Nanobody variants against an anti-sigma factor antagonist

The target was the anti-sigma factor antagonist from Nitrospinota: MASQGIEIAKANNNGIVSLSLKGYMDMNSSPDVREVLTQHFGGGTKAIIVDLSEVPYIDSSGIATLVEGLQWSHSSEKKFRLVGLTPTVKDIFEIARLLQVFEVFGTLEEATQGV

The starting nanobody, numbered sequentially along its chain, was: QVQLQESGGGLVQAGGSLRLSCAASGSIFSIFMMGWYRQAPGKEREFVAAILSNGRTVYRDSVKGRFTISRDNAKNTVYLQMNSLKPEDTAVYYCAAPQMIEGRAYDYWGQGTQVTVSS

Predicted complex (target, then binder):
Amino acid sequence: MASQGIEIAKANNNGIVSLSLKGYMDMNSSPDVREVLTQHFGGGTKAIIVDLSEVPYIDSSGIATLVEGLQWSHSSEKKFRLVGLTPTVKDIFEIARLLQVFEVFGTLEEATQGV
Amino acid sequence: QVQLQESGGGLVQAGGSLRLSCAASGSIFSIFMMGWYRQAPGKEREFVAAILSNGRTVYRDSVKGRFTISRDNAKNTVYLQMNSLKPEDTAVYYCAAPQMIEGRAYDYWGQGTQVTVSS
Repeated sequence: MASQGIEIAKANNNGIVSLSLKGYMDMNSSPDVREVLTQHFGGGTKAIIVDLSEVPYIDSSGIATLVEGLQWSHSSEKKFRLVGLTPTVKDIFEIARLLQVFEVFGTLEEATQGV
Repeated sequence: QVQLQESGGGLVQAGGSLRLSCAASGSIFSIFMMGWYRQAPGKEREFVAAILSNGRTVYRDSVKGRFTISRDNAKNTVYLQMNSLKPEDTAVYYCAAPQMIEGRAYDYWGQGTQVTVSS
């Protein structure tokens, strides 16, 4: 089956934007994720939640995209939260010392609390 | 500051095997994973396999069960054992290693090694 990069499903619930990703966050797919993220740092968005529960692998381009999202959220006074790290992605974040950089939650429900 | 050198590519018939090596040198203490990517003619570079510093491995679905990534920590070398090769595996294979410097990830890439699988 030919790869089309990453599947991105988005939802907006009262200014809480969730992006559900399915596939590899790598050089091919990260630009698409970045484009969708940039669409949500204006207007009435209060929080952006990235659901990584169907992302089995992330490389440095994917990491850079998430860091940019965090940086944009700080400059826009919006929350930026991650949900559902898969075992490999969690290990990558832990080893690279990224777990203390991001707010990480197990479920979407947990990630929406306090927004 | 990190240098990666691939080796082990070549021409092989379908169903055959090759073993790629990637030796890392230089300022390698912050490397948290090493991996293999490949680029076929006219296509974008794609992830193949990676091994984390804790030993966890991850594979692209299309190579699971045929390819095995492993590491020799004493030599700072990662291997990709490629079995049951198909013409679709024909590509330049690149070794990659991200390194964290001052909270940012930097990618280091080898020059690539050609794998050609003839039918």

Every structure here was predicted, and every binding outcome was inferred from those models rather than measured.

Variant 1 put N54D and Y59R into the starting nanobody and was predicted to bind far more weakly. Binder Asn54, in CDR2, had hydrogen-bonded to target Asp91 and rested against Ile95, whereas binder Tyr59 only grazed target Tyr24. The variant could not be placed reliably on the target. Repulsion between the two aspartates is a plausible cause, though neither mutation was tested alone.

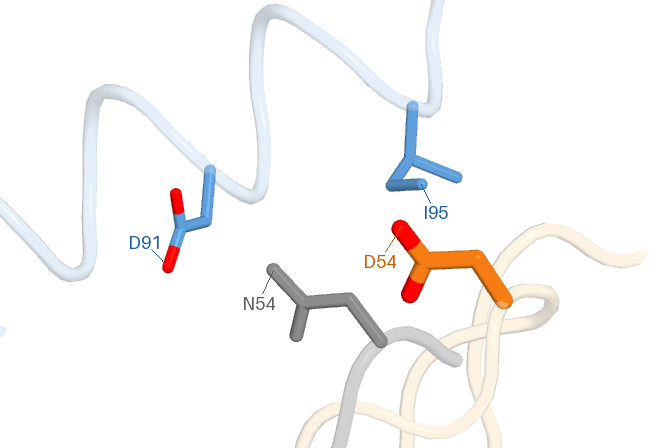
N54D beside target Asp91 and Ile95, with the old side chain gray, the new one orange and target residues blue. Here and below, any dashes link polar atoms that lie close in one sampled model; the text follows the consensus of the predictions, so the two can differ.

Variant 2, Y59N with P98E, was computed to be favorable and became the working design. In CDR3, Pro98 had hardly reached target Ser60, while Glu98 packed against it and formed a hydrogen bond that proline cannot offer. That bond may have outweighed both the nearby negative charge of target Asp59 and the loss of binder Asp107's bond to the same serine. Binder position 59 stayed peripheral.

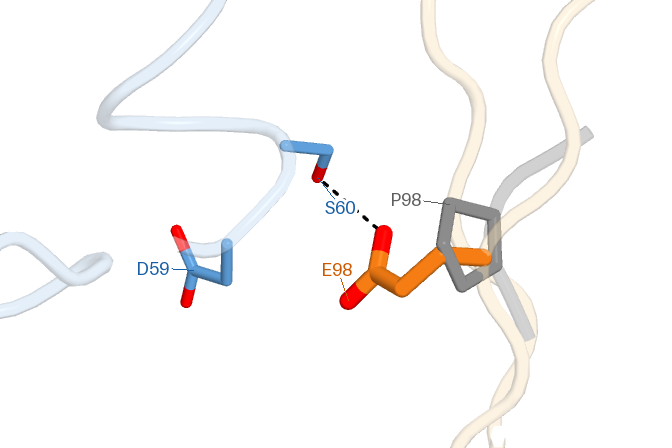
P98E with target Asp59 and Ser60.

Variant 3 combined S53D and N59L, which were predicted to weaken binding and were dropped. Binder Asp53 lay against target Ile95, which the serine had only brushed, and binder Leu59 remained marginal. Elsewhere, binder Met100 lost target Leu98. Pressing a carboxylate against a hydrophobic side chain may have cost it hydration for little return.

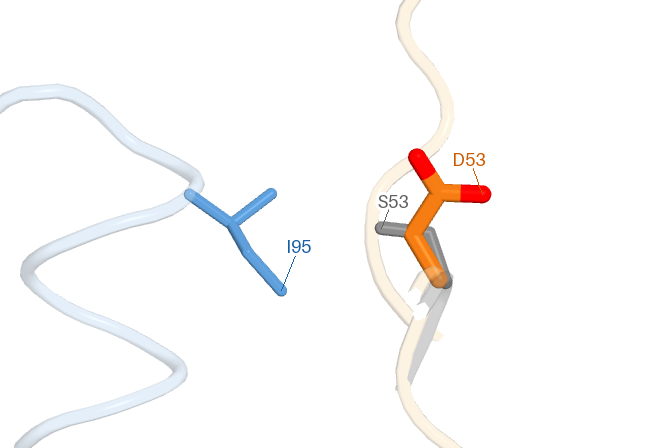
S53D next to target Ile95.

With Y106I and D107N in variant 4, the modelled interface improved, and both mutations were kept. Each new side chain only skimmed target Ser60, but binder Glu98 gained a hydrogen bond to that serine's backbone. Binder Ala105 also reached target Ile63, while binder Arg45 lost target Met27. Removing a negative charge near an acidic target loop may have helped CDR3 settle.

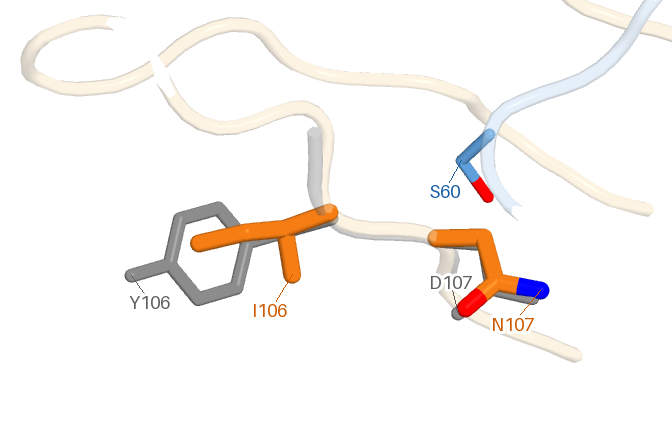
D107N and Y106I near target Ser60.

Variant 5, carrying L52F and E98I, was predicted to bind far worse and was discarded. Binder Leu52 had fitted against Asp91, Ile92 and Ile95 on a target helix, and binder Glu98 had bonded to target Ser60. No dependable binding geometry emerged. The aromatic ring may have crowded the helix, and isoleucine could not have supplied the side-chain hydrogen bonds.

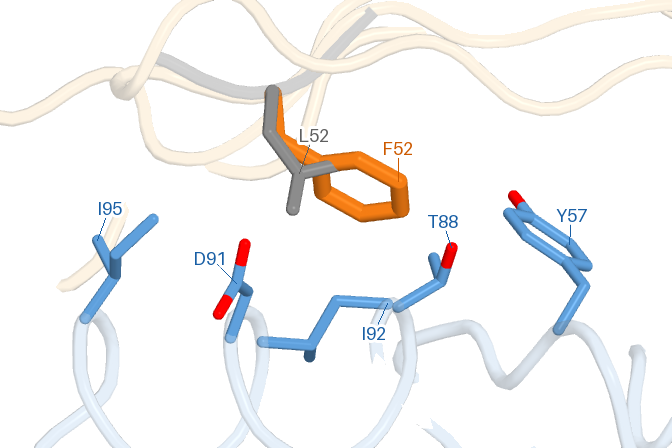
L52F laid onto the earlier design's pose, with target Tyr57, Thr88, Asp91, Ile92 and Ile95.

R56H and I106L, in variant 6, were computed to be unfavorable. Binder Arg56 had lain along target Pro87 and Thr88 and formed a salt bridge with Asp91. The shorter, mostly neutral histidine made only a hydrogen bond to that aspartate, and binder Asn54 lost its own. Since position 106 stayed marginal, the arginine seems the likelier loss, and the working design retained it.

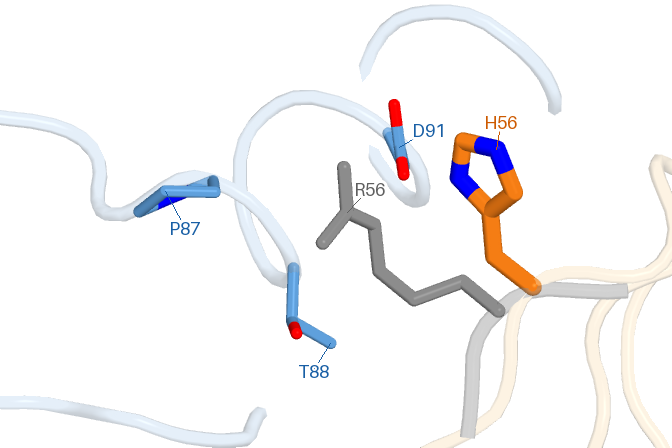
R56H with target Pro87, Thr88 and Asp91.

Variant 7 paired E98Q with I106Y and left predicted binding essentially unchanged, so the working design stood. Binder Gln98 kept the hydrogen bonds to the side chain and backbone of target Ser60, suggesting that they did not require a charge. Binder Tyr106 found no lasting contact, and binder Ala105 slipped off target Ile63.

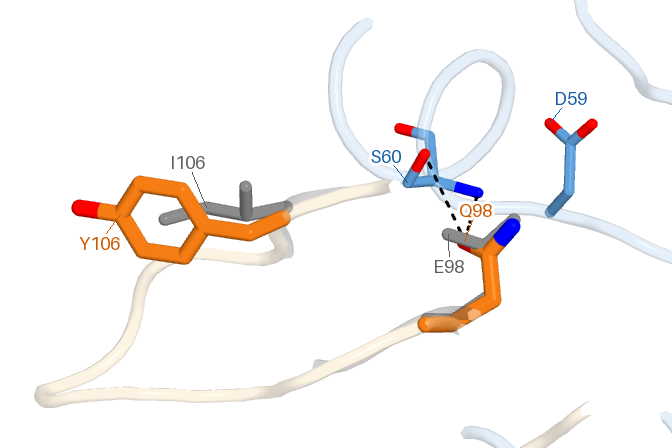
E98Q and I106Y beside target Asp59 and Ser60.

Variant 8, the single mutation M33A, was predicted to bind more tightly and became the working design. Met33 in CDR1 had packed against target Tyr57, Asp59 and Ile92, whereas alanine scarcely reached Tyr57. Other binder residues gained contacts: Phe32 met target Ile63, the Ile106 backbone bonded to target Ser60, and Asn107 bonded to target Ser61. Some framework contacts with target Tyr24, Asn28 and Tyr57 were lost. The smaller side chain probably let the binder's loops sit closer.

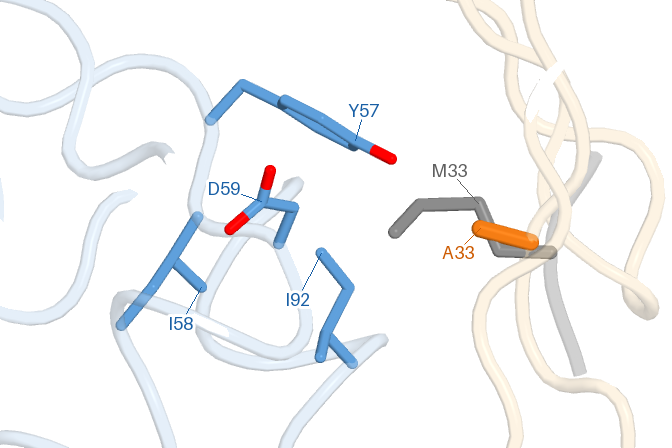
M33A with target Tyr57, Ile58, Asp59 and Ile92.

The modelled interface deteriorated sharply with L52H and R56V in variant 9, and neither was kept. Binder His52 still contacted target Ile92 and Ile95 and added a hydrogen bond to Tyr57, but it put a polar ring where leucine had matched a hydrophobic surface. Binder Val56 made no stable contact, and binder Asn54 let go of target Asp91. Leaving that aspartate without either partner probably contributed.

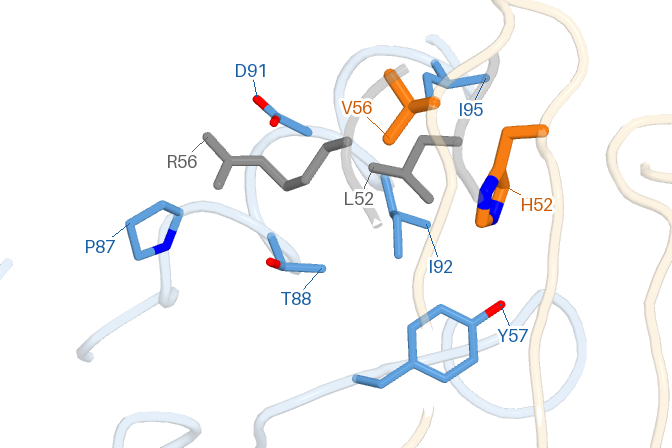
L52H and R56V among target Tyr57, Pro87, Thr88, Asp91, Ile92 and Ile95.

Variant 10 introduced S53I and V58Y, which were predicted to weaken binding greatly and were set aside. Binder Ile53 gained packing against target Ile95. However, binder Val58 had fitted against target Tyr57 and Thr88, and tyrosine only grazed the latter. Binder Leu52 and Arg56 also lost that threonine, suggesting that added bulk displaced CDR2.

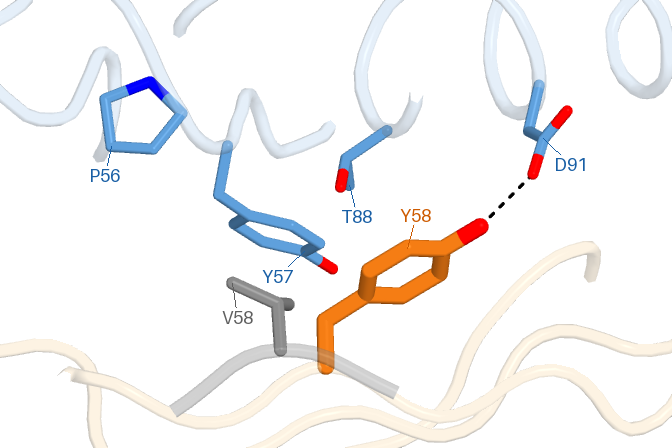
V58Y with target Pro56, Tyr57, Thr88 and Asp91.

Variant 11, E98F with N107D, was predicted to bind more weakly than the working design. Binder Phe98 lay against target Asp59 and Ser60 without the glutamate's hydrogen bonds. Binder Asp107 lost the asparagine's bonds to target Ser61, and the backbone bond from binder Ile106 disappeared too. These serines appeared better served by hydrogen bonding than by an aromatic cover.

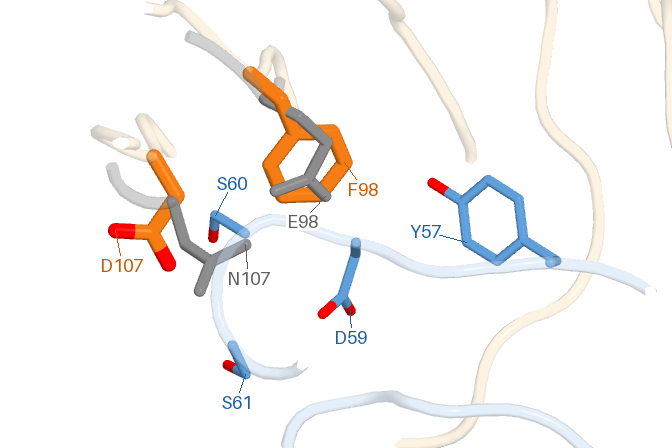
E98F and N107D near target Tyr57, Asp59, Ser60 and Ser61.

In variant 12, R56Y and A105Y were computed to be strongly unfavorable and were not adopted. Binder Tyr105 kept the alanine's contacts, added target Ala96 and Leu98, and bonded to the Ala96 backbone. Binder Tyr56, however, hardly reached target Asp91, which lost both its salt bridge and its bond from binder Asn54. The extra CDR3 contacts either failed to compensate or carried a cost of their own.

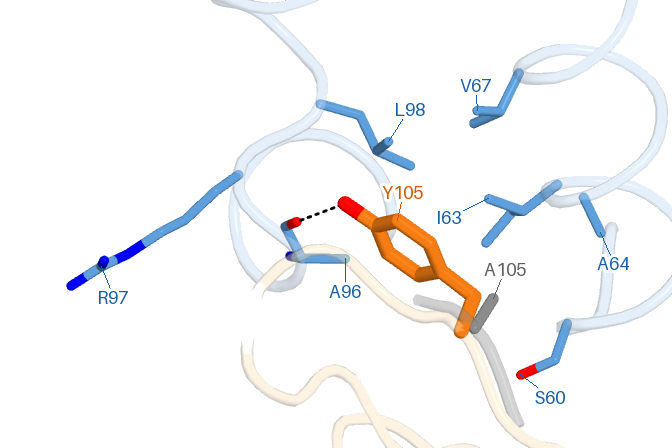
A105Y with target Ser60, Ile63, Ala96, Leu98 and their neighbors.

Variant 13 carried S53F and N54W and was predicted to bind much worse, leaving the working design unchanged. Both rings packed against target Ile95, and the tryptophan also reached target Glu94. The hydrogen bond from binder Asn54 to target Asp91 was gone, and more aromatic surface was apparently a poor exchange for it.

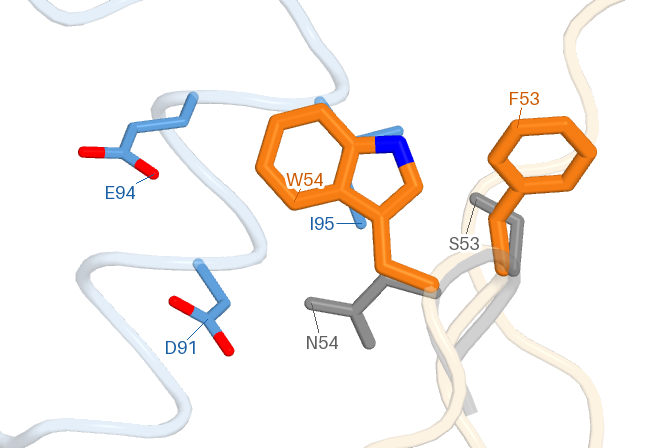
N54W and S53F beside target Asp91, Glu94 and Ile95.

N54R and E98M, in variant 14, were predicted to weaken binding and were dropped. Binder Arg54 traded the hydrogen bond to target Asp91 for a salt bridge with Glu94. Binder Met98 touched target Asp59 and Ser60 without bonding, and binder Phe32 lost target Ile63 and Ile92. Either mutation could have been responsible.

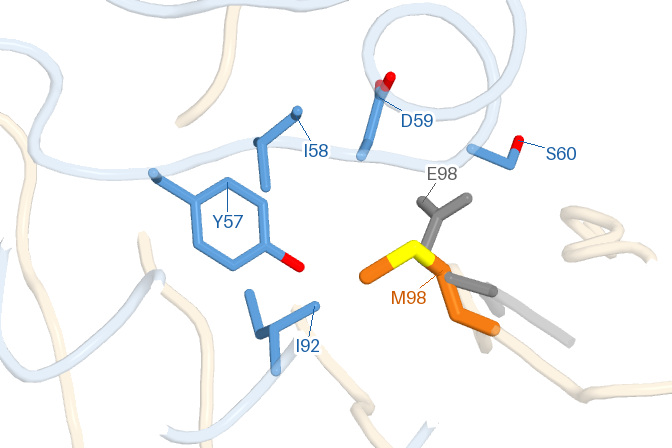
E98M with target Tyr57, Ile58, Asp59, Ser60 and Ile92.

With F32L and A50V in variant 15, the modelled interface deteriorated greatly, and neither was retained. Binder Phe32 had spanned target Ile63, Ile92 and Ile95, whereas leucine reached only Ile95. Binder Val50 contacted target Tyr57 as alanine had, and hydrogen bonds around target Ser60 rearranged. Poorer coverage of the hydrophobic patch is a likely explanation, although crowding by valine cannot be excluded.

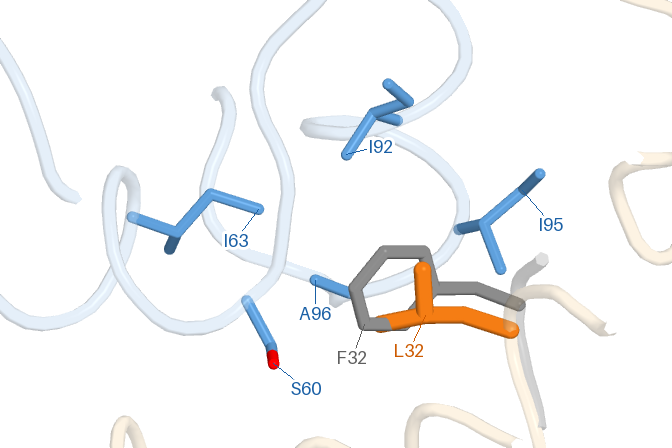
F32L with target Ser60, Ile63, Ile92, Ile95 and Ala96.

Variant 16 restored two starting residues through E98P and I106Y and was predicted to bind worse than the working design. Binder Tyr106 preserved the backbone bond to target Ser60, but binder Pro98 offered only packing there. Binder Met100 and Ala105 lost target Leu98 and Ile63, respectively. Because Tyr106 had been tolerated alongside Gln98, albeit before M33A, proline seems the likelier cause.

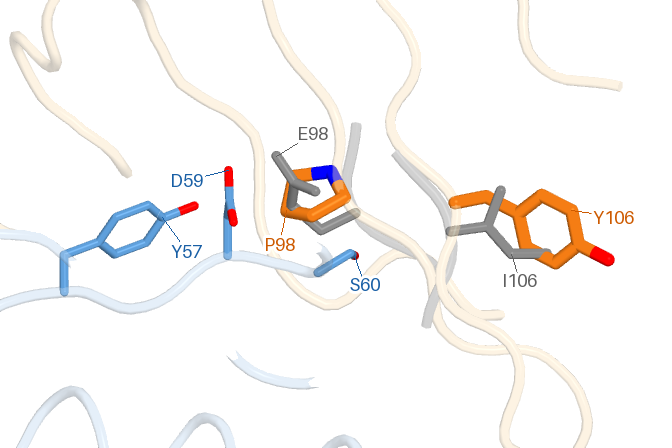
E98P and I106Y near target Tyr57, Asp59 and Ser60.

Variant 17, R56H with E98S, was computed to be unfavorable and was not kept. Binder His56 again reduced the salt bridge with target Asp91 to a hydrogen bond. Binder Ser98, though polar, seemed too short to bond to target Ser60. New bonds from binder Gln99 and Asn107 to that part of the target apparently did not make up the difference.

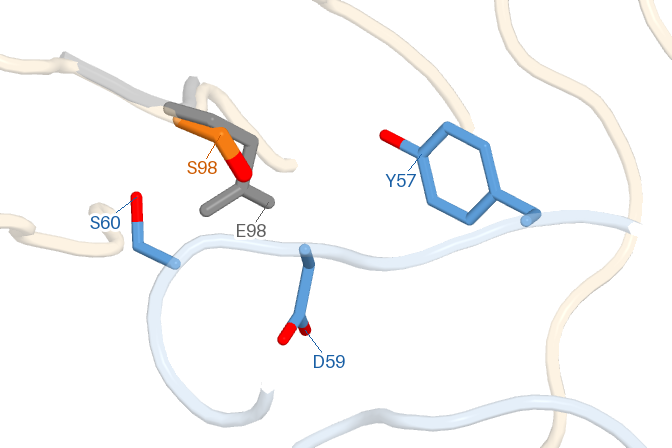
E98S with target Tyr57, Asp59 and Ser60.

The best design overall was variant 8, which carried M33A, Y59N, P98E, Y106I and D107N. Its interface was modelled with confidence, and it was predicted to bind far better than the start. Its sequence was: QVQLQESGGGLVQAGGSLRLSCAASGSIFSIFAMGWYRQAPGKEREFVAAILSNGRTVNRDSVKGRFTISRDNAKNTVYLQMNSLKPEDTAVYYCAAEQMIEGRAINYWGQGTQVTVSS

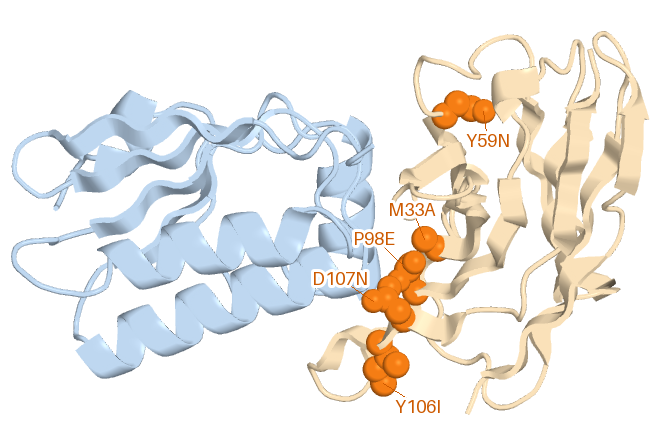
The final complex, with the target pale blue, the binder pale orange and side chains that differ from the start as orange spheres.

Against this target, the predictions favored a hydrophobic center flanked by specific polar contacts. Binder Phe32 and Leu52 together covered target Ile63, Ile92 and Ile95, while binder Phe47 and the compact Ala50 and Val58 met target Tyr57. On one flank, target Asp91 was best matched by the binder's neutral amide at 54 and long, positive arginine at 56. On the other, target Ser60 and Ser61 were best matched by a long hydrogen-bonding side chain at binder position 98, glutamate or probably glutamine, and by asparagine at 107. Alanine was preferred to methionine at binder position 33, the only preference isolated by a single mutation.

The predictions disfavored variants that removed the partners of target Asp91, added acidic or bulky aromatic side chains to CDR2, replaced the ring at binder position 32, or made position 98 short or nonpolar. These cautions came from paired mutations, so each is less certain on its own.